# Fitting a minibinder to hydroxysteroid dehydrogenase like 2

The starting design is a 94-residue, strand-rich minibinder that lies across a strand and two helices of its target, hydroxysteroid dehydrogenase like 2.

Target sequence: IKLITLVTGIDILVNNASAISLTNTMDTPTKKVDLMMNVNTRGTYLTSKACVPFLKKSKIAHILNLSPPLNLNPVWFKQHCAYTIAKYGMSMCVLGMAEEFKGEIAVNALWPKTAIHTAAMDMLGGSGVESQCRKVEIIADAAYSIFKK

Starting binder: DRRVVVVPEADDADVVKVTIFERDFDDDDGRKRVFLLPLNNDVPVNVSIFRPDDKNGDFTFAVVFFDDDDDRFRIFVFKYDGKTGRPSLFNKEV

Folding the sequences together gives this model.
């Protein structure tokens, strides 16, 4: 991560980590748990940490994590507990870092609710490819909206 | 001022797709570029947005991956040539 020091400037960091296994506790291999934790939670934390010194130099500094709102209703954990923990770790980074860097770096979460419902139905119906292609453009549009402010 | 959004995503098992969106906020004009990295089993971690220099539109960007086989993060730093629109590998950490 030390090679980030070679970057000439950064205004917005987007943490788009997505290691996923929608399996219950007994069906989730330890290696898969480690992957989800390392990519989603640990990756978001360490990349954000490495970028902070450069983000502080920007007048419009933002960290944007693609992670769900924190909702502790057990229904969101019941069928895929390890995945939910790993994604909630990204949102907990938002919670802590937004306060820590207040006035210097804006830290926010983004979770496209409409894409969740449509993608599930489209994947079952065979149109999930189009939904996946548009995911990149949704992320880009959100980032550009921050710049326009 | 121009800003560039760099979005890596896993495509198939052996390839990572990197999409570069370049827009000028003053004109609301933009262009899109896509290139592929031959990376096996690497999972992209982040997207970064960089400010190109004013002279040539050049900048450096980094993409971060997690290598599940080695349990370590990999970082690739690229130079973007604003005149040609071509990224080239500048450095890596493995």

The binder's strand 4 forms backbone hydrogen bonds with the target between Asp11 and Ala17. Strands 1 and 2 cover the target helix running through Val136 and Phe147, while binder Phe66 and Phe73 rest on the helix carrying Leu35 and Gly43.

All structures and outcomes here are computed predictions, untested by experiment. Each variant changes the binder and is compared with the working design, the best one so far.

## Strand 4 and its surroundings

What happens with Ala10 to Gln, Val43 to Tyr, Asp68 to Asn and Asn91 to Arg?

Result: The variant ranks better and becomes the working design. Val43 packs against target Val39, and the larger Tyr also reaches Leu35. Asn68 stays on target Leu35 but lacks the aspartate's salt bridge to Lys31. Neither Gln10 nor Arg91 makes a steady contact. Wider coverage of the hydrophobic helix surface may help, though no change is tested alone.

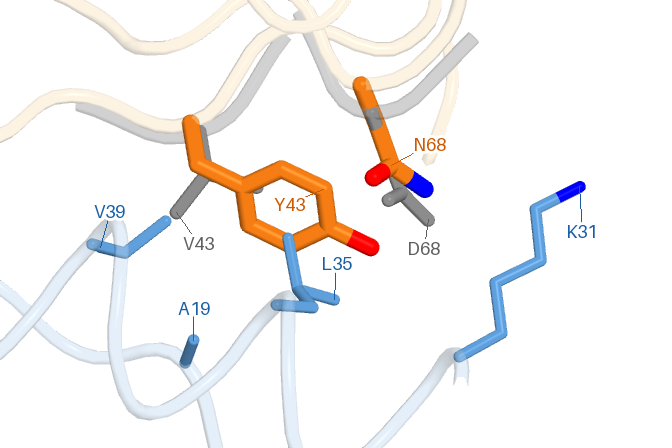
Val43 to Tyr and Asp68 to Asn near target Lys31, Leu35 and Val39, with old side chains gray, new ones orange and target residues blue. Dashes in these pictures mark polar contacts in a single prediction; the discussion ignores those that don't recur across predictions.

How does the design respond to Val47 to Ser with Phe50 to Thr?

Result: Predicted binding is improved, and both changes are kept. Val47 has a backbone hydrogen bond to target Val14, whereas Ser only grazes that region in this model. Position 50, in a loop, hardly reaches the target as either residue. These contacts do not account for the gain.

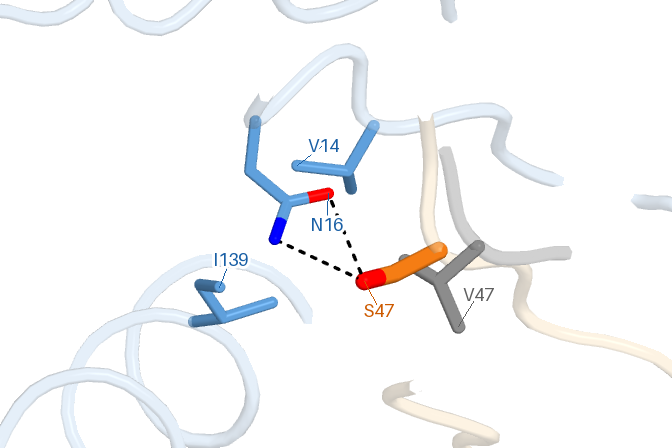
Val47 to Ser beside target Val14, Asn16 and Ile139.

## Across strands 1, 4 and 5

What does Arg3 to Gln do on its own?

Result: It is predicted to bind more weakly, so Arg3 stays. Arg lies against target Phe147, and Gln keeps that contact while adding Tyr144. Touching more residues is evidently not enough. Arginine's length or positive charge may suit this aromatic patch.

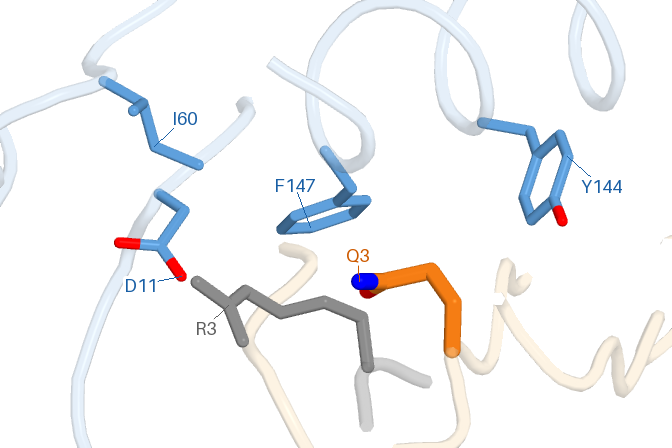
Arg3 to Gln with target Asp11, Ile60, Tyr144 and Phe147.

How do Thr60 to Leu and Val64 to Ser fare in strand 5?

Result: The pair underperforms in silico and is set aside. Thr60 has no steady contact here, and Leu only brushes target Thr5 and Leu6. Position 64 skims target Thr47 either way. Both changes remove a beta-branched side chain, a type that favors strands, so the cost may lie in the binder's own sheet.

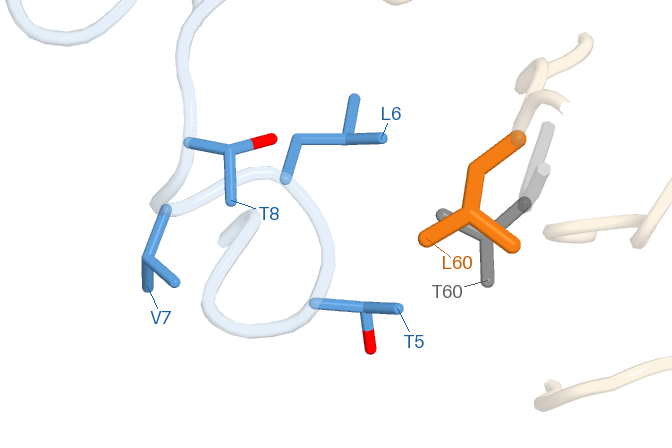
Thr60 to Leu next to target Thr5, Leu6, Val7 and Thr8.

What comes of Arg3 to Tyr, Ser47 to Val, Thr50 to Ile and Arg91 to Asn?

Result: This variant ranks far worse and is dropped. Tyr3 keeps target Phe147, Val47 pairs with and packs against target Val14, Ile50 grazes target Thr8, and Asn91 gains target Leu3. However, the binder shifts, losing the contact of its Phe21 with target Ala140 and the hydrogen bond from its Asn46 to target Thr47. The displacement may outweigh the local gains.

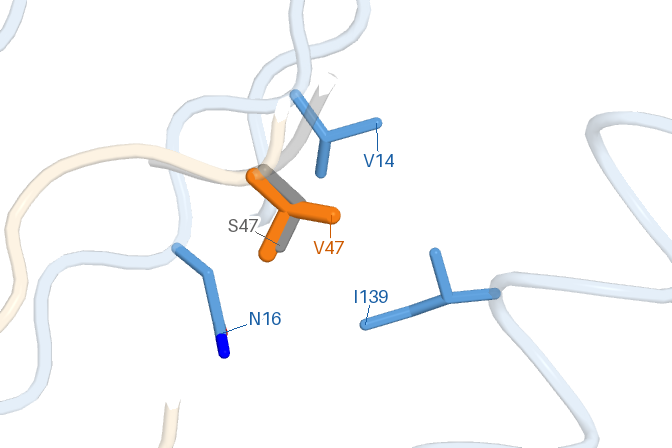
Ser47 to Val beside target Val14, Asn16 and Ile139.

Where do Ala62 to Ser, Asn68 to Val and Phe90 to His leave the design?

Result: Predicted binding is reduced, and none is retained. Positions 62 and 90 lack steady contacts before and after. Asn68 rests on target Leu35, which Val hardly reaches despite being more hydrophobic. That looser fit may contribute, as could effects within the binder.

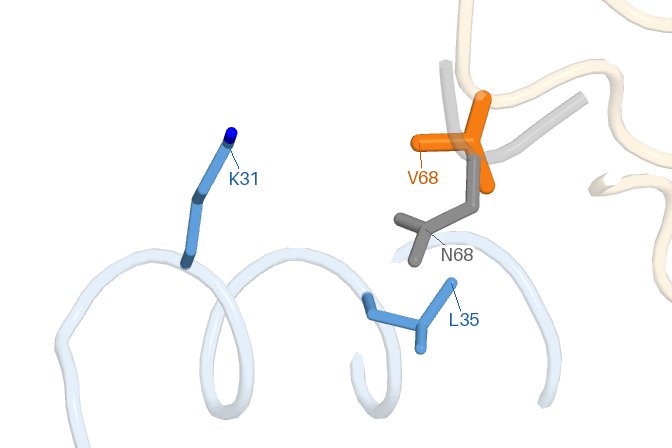
Asn68 to Val near target Lys31 and Leu35.

## The strand pairing and the flanking helices

What follows from Ile49 to Val alone?

Result: The change is predicted to boost binding and joins the working design. In the preceding model, Ile49 only skims target Ile10 and Ile12. Val packs against Ile12 and forms backbone hydrogen bonds with Asp11 and Ile12. Being one carbon smaller while still beta-branched, it plausibly lets the two strands settle together.

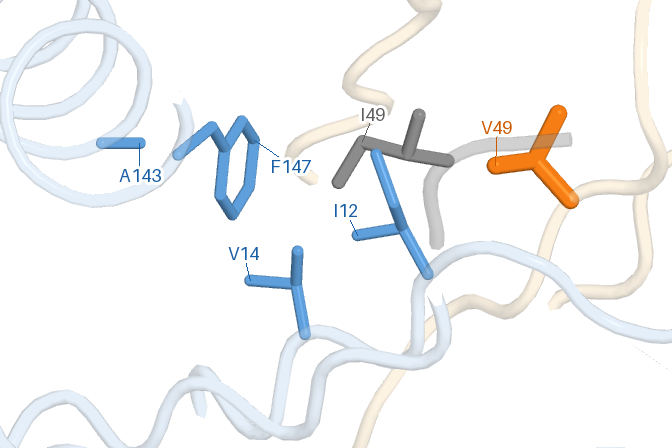
Ile49 to Val among target Ile12, Val14, Ala143 and Phe147.

What about Phe21 to Met, Lys32 to Ala, Asn68 to Arg and Glu93 to Lys?

Result: The combination ranks worse and is discarded. Phe21 spans target Val136, Glu137, Ala140 and Tyr144, while Met packs against only Val136 and Ala140. Ala32 cannot make the lysine's salt bridge to target Glu137. Arg68 stays on target Leu35, and Lys93 loses the glutamate's contact with target Ile4. Reduced packing and the lost charge pair are both plausible causes.

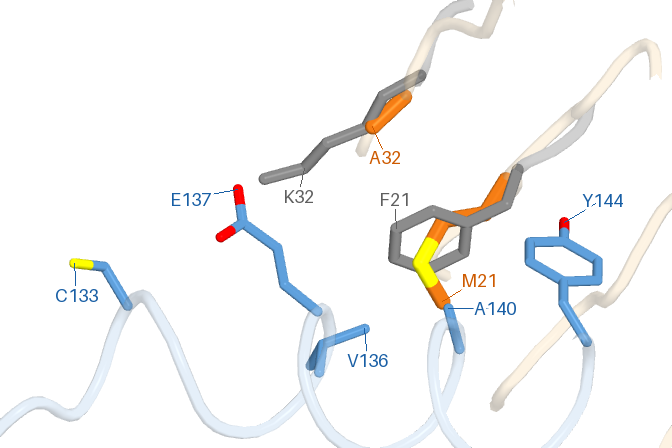
Phe21 to Met and Lys32 to Ala facing target Val136, Glu137, Ala140 and Tyr144.

How does the interface take Arg3 to Trp with Val45 to Tyr?

Result: The variant is predicted to bind far more weakly, and the working design stands. Arg3 by now touches target Ile12 and Ile60 and hydrogen-bonds to the Tyr144 backbone. Trp instead lies on Tyr144 and Phe147. Tyr45 keeps the valine's backbone bonds to target Asn16 and Ala17 and its contact with Gly43, adding Val39. A glycine lets a partner approach closely, so a ring here may crowd the helix.

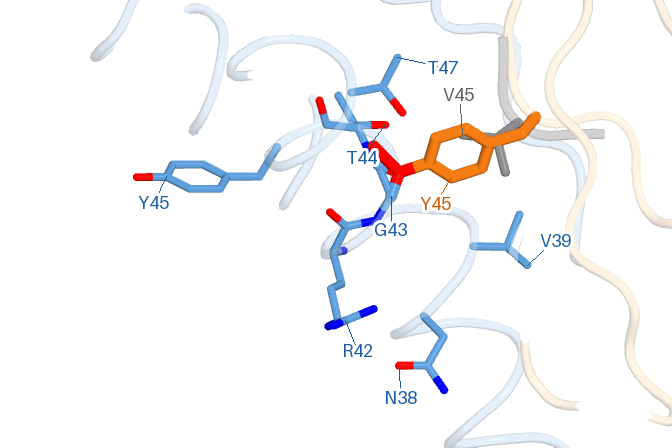
Val45 to Tyr against target Val39, Arg42, Gly43 and Thr47.

What is the effect of Asp11 to Tyr, Lys17 to Leu, Arg23 to Val and Val49 to Gln?

Result: Together they diminish predicted binding and are not adopted. Tyr11 and Leu17 pack against target Gln132, which their predecessors only brush. Val23 stays on target Tyr144 but loses arginine's salt bridge to Asp141. Gln49 preserves the backbone pairing, yet sets a polar group against hydrophobic target Ile12. Either of these last two changes could be responsible.

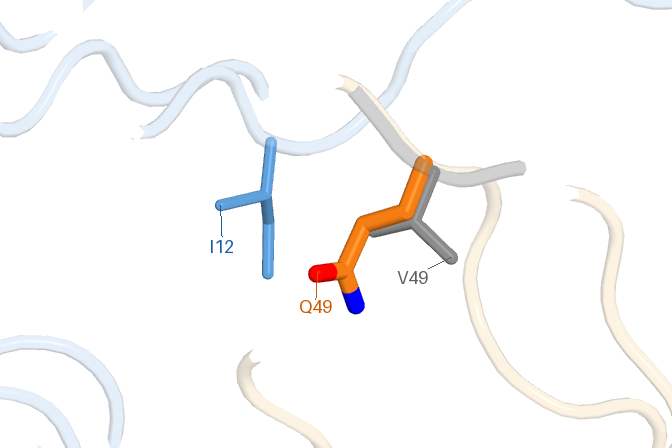
Val49 to Gln beside target Ile12.

How do Lys17 to Phe, Tyr43 to Trp and Val45 to Asn work together?

Result: They rank far worse and are left behind. The variant cannot be placed reliably on the target, so its contacts are unknown. Lys17 is only marginally involved in the working design, whereas Tyr43 and Val45 both pack against the target's Leu35 to Gly43 helix. Enlarging one and making the other polar may spoil that fit.

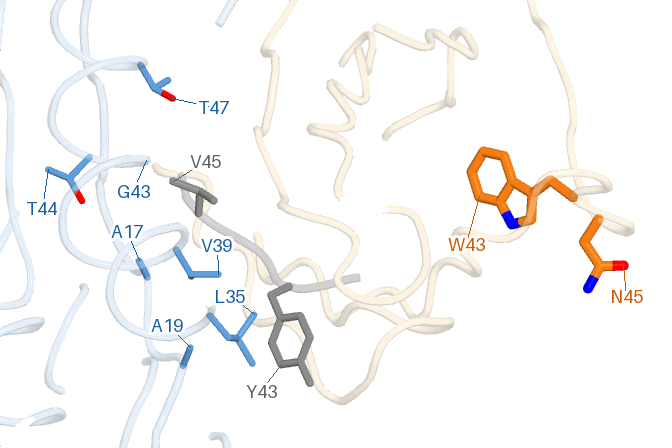
Val45 to Asn and Tyr43 to Trp, overlaid on the working design's pose, near target Ala17, Leu35, Val39 and Gly43.

What happens with Pro8 to Ser, Glu9 to Ala, Tyr43 to Asp and Arg91 to Glu?

Result: Predicted binding is greatly reduced, so none carries forward. Ser8 loses proline's backbone hydrogen bond to target Asn16, Ala9 gives up a few faint contacts, and Glu91 lacks arginine's contact with target Leu6. Asp43 scarcely reaches the Leu35 and Val39 patch that Tyr covers, and the binder shifts. A short, charged side chain is probably a poor match for that greasy surface.

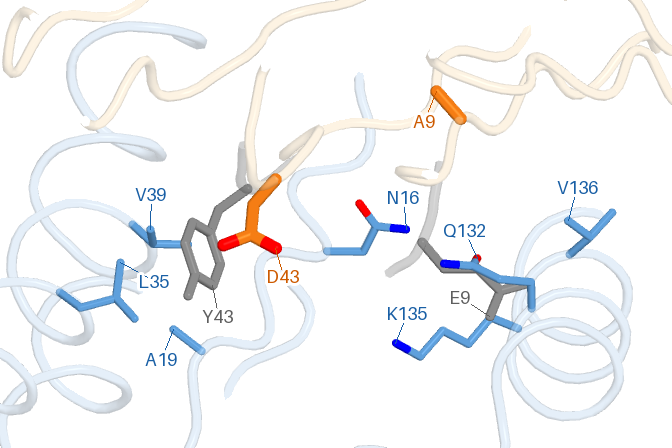
Tyr43 to Asp and Glu9 to Ala with target Asn16, Leu35, Val39, Gln132 and Val136.

What do Val4 to Ala, Val5 to Ile, Pro8 to Lys and Ile75 to Phe bring?

Result: The set underperforms in silico and is not kept. Positions 4 and 5 retain their contacts. Lys8 adds a hydrogen bond to target Asn16, and Phe75 extends from target Leu3 to Ile1 and Thr47. Elsewhere, binder Phe21 stops packing against target Tyr144. These mixed effects offer no clear explanation.

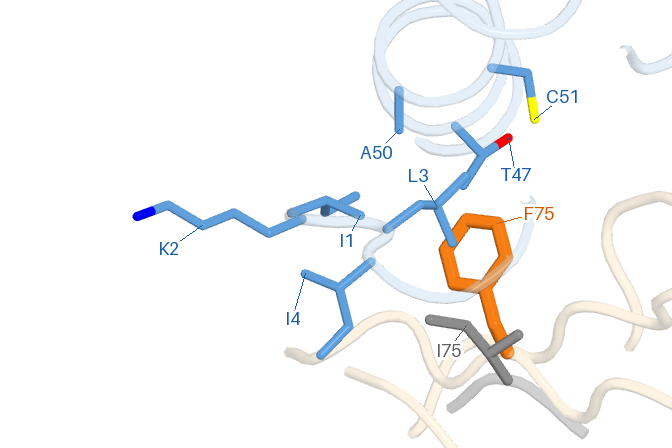
Ile75 to Phe near target Ile1, Leu3, Thr47 and Cys51.

## The aromatic patch and other contact sites

How does the design fare with Val4 to Ala, Arg23 to Phe and Val94 to Ser?

Result: It outperforms the working design in silico and replaces it. Phe23 gives up arginine's salt bridge to target Asp141 but packs against both Tyr144 and Phe147. Ala4 and Ser94 touch the target only lightly, while binder Val5 moves onto target Ile12 and Ala143. Aromatic packing is an appealing explanation, although Phe23 is not tested alone.

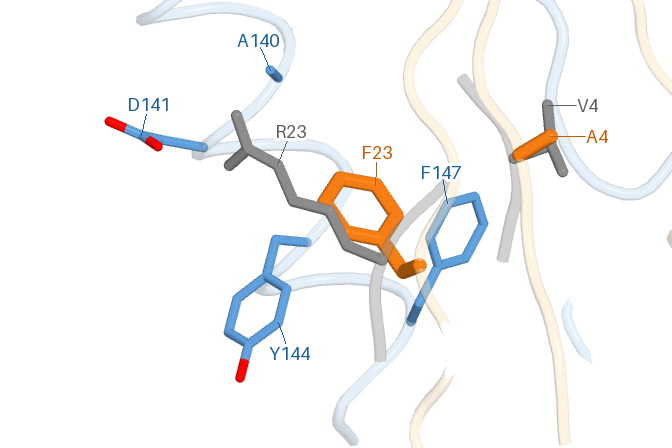
Arg23 to Phe and Val4 to Ala with target Ala140, Asp141, Tyr144 and Phe147.

What does Asp71 to Arg do in strand 6?

Result: Predicted binding is essentially unchanged, and Asp71 stays. The starting design's salt bridge from this position to target Lys31 is already absent, and neither residue makes a steady contact. That probably explains why reversing the charge matters so little.

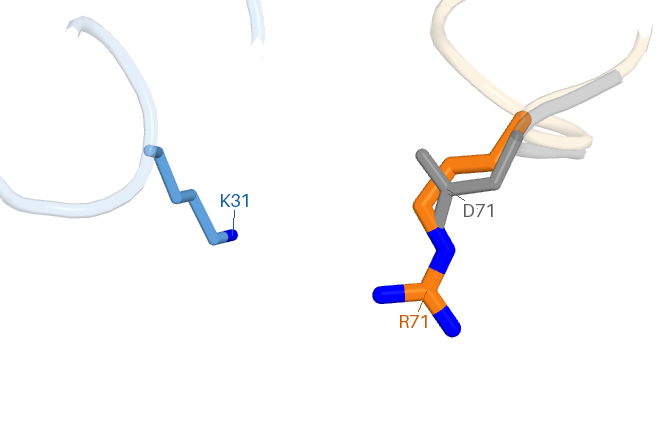
Asp71 to Arg near target Lys31.

What about Val45 to Tyr by itself?

Result: It ranks far worse, so Val45 remains. Valine's backbone bonds to target Asn16 and Ala17 and its packing on Gly43 give way to a faint touch on Ala17. Neighboring binder Asn46 loses its contacts with target Leu13 and Thr47. This change alone is enough for a large drop, which suggests that the site has little room.

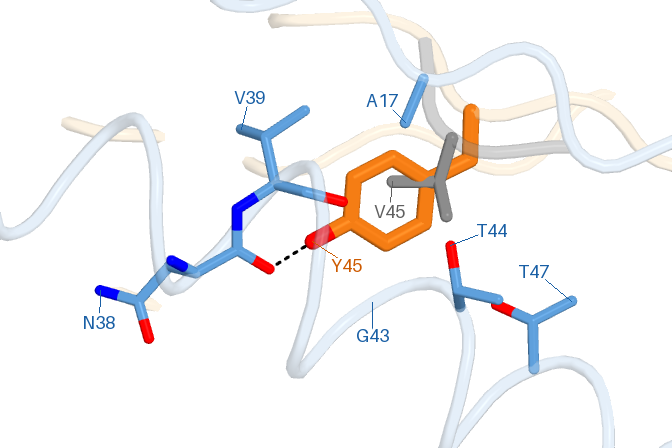
Val45 to Tyr among target Ala17, Val39, Gly43 and Thr47.

How does Asp11 to Val play out in strand 1?

Result: The variant ranks about the same and is not adopted. Asp grazes target Gln132, and Val grazes Val129 as well. Binder Glu9 and Gln10 gain contacts with Gln132 without evident benefit, so position 11 seems peripheral.

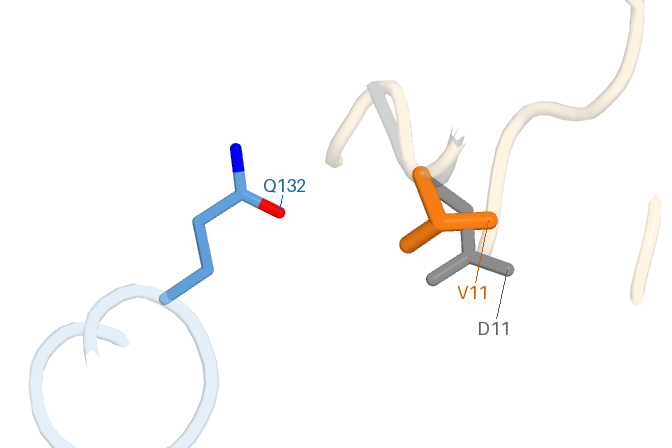
Asp11 to Val next to target Gln132.

## The whole interface

The best design is the working design that gained Ala4, Phe23 and Ser94, and it also carries Gln10, Tyr43, Ser47, Val49, Thr50, Asn68 and Arg91. It ranks far better than the start, and its interface is predicted with confidence.

Final binder: DRRAVVVPEQDDADVVKVTIFEFDFDDDDGRKRVFLLPLNNDYPVNSSVTRPDDKNGDFTFAVVFFDNDDDRFRIFVFKYDGKTGRPSLFRKES

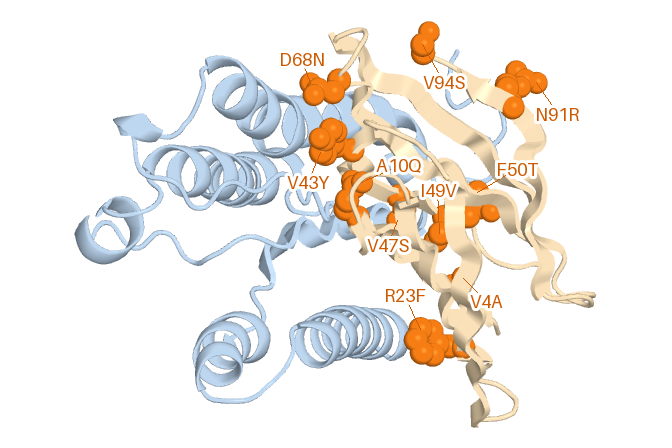
The whole final complex, with the target pale blue, the binder pale orange and side chains that differ from the start as orange spheres.

The predictions favor a binder strand that pairs closely with the target from Asp11 to Ala17, using compact side chains. Val45 and Val49 have the clearest support, from single changes. Between them, Ser47 pairs with target Val14 in this model, and Asn46 hydrogen-bonds to target Asn15 and Thr47.

On either side, the favored designs cover the helices with rings. Binder Tyr43 and Phe66 lie on target Leu35 and Val39, and Phe73 on Arg42 and Gly43. Binder Phe21 covers target Val136 and Ala140, while Phe23 and Phe25 meet Tyr144 and Phe147. Arg is preferred to Gln at binder position 3, and binder Lys32 and Arg51 supply salt bridges to target Glu137 and Asp11.

Above all, the predictions argue against a bulky ring at binder position 45. Less firmly, since these changes come in groups, they disfavor polar residues at 45 and 49, an acid at 43 and the loss of Phe21 or Lys32. The changes tried at the peripheral positions 11 and 71 alone offer no predicted gain.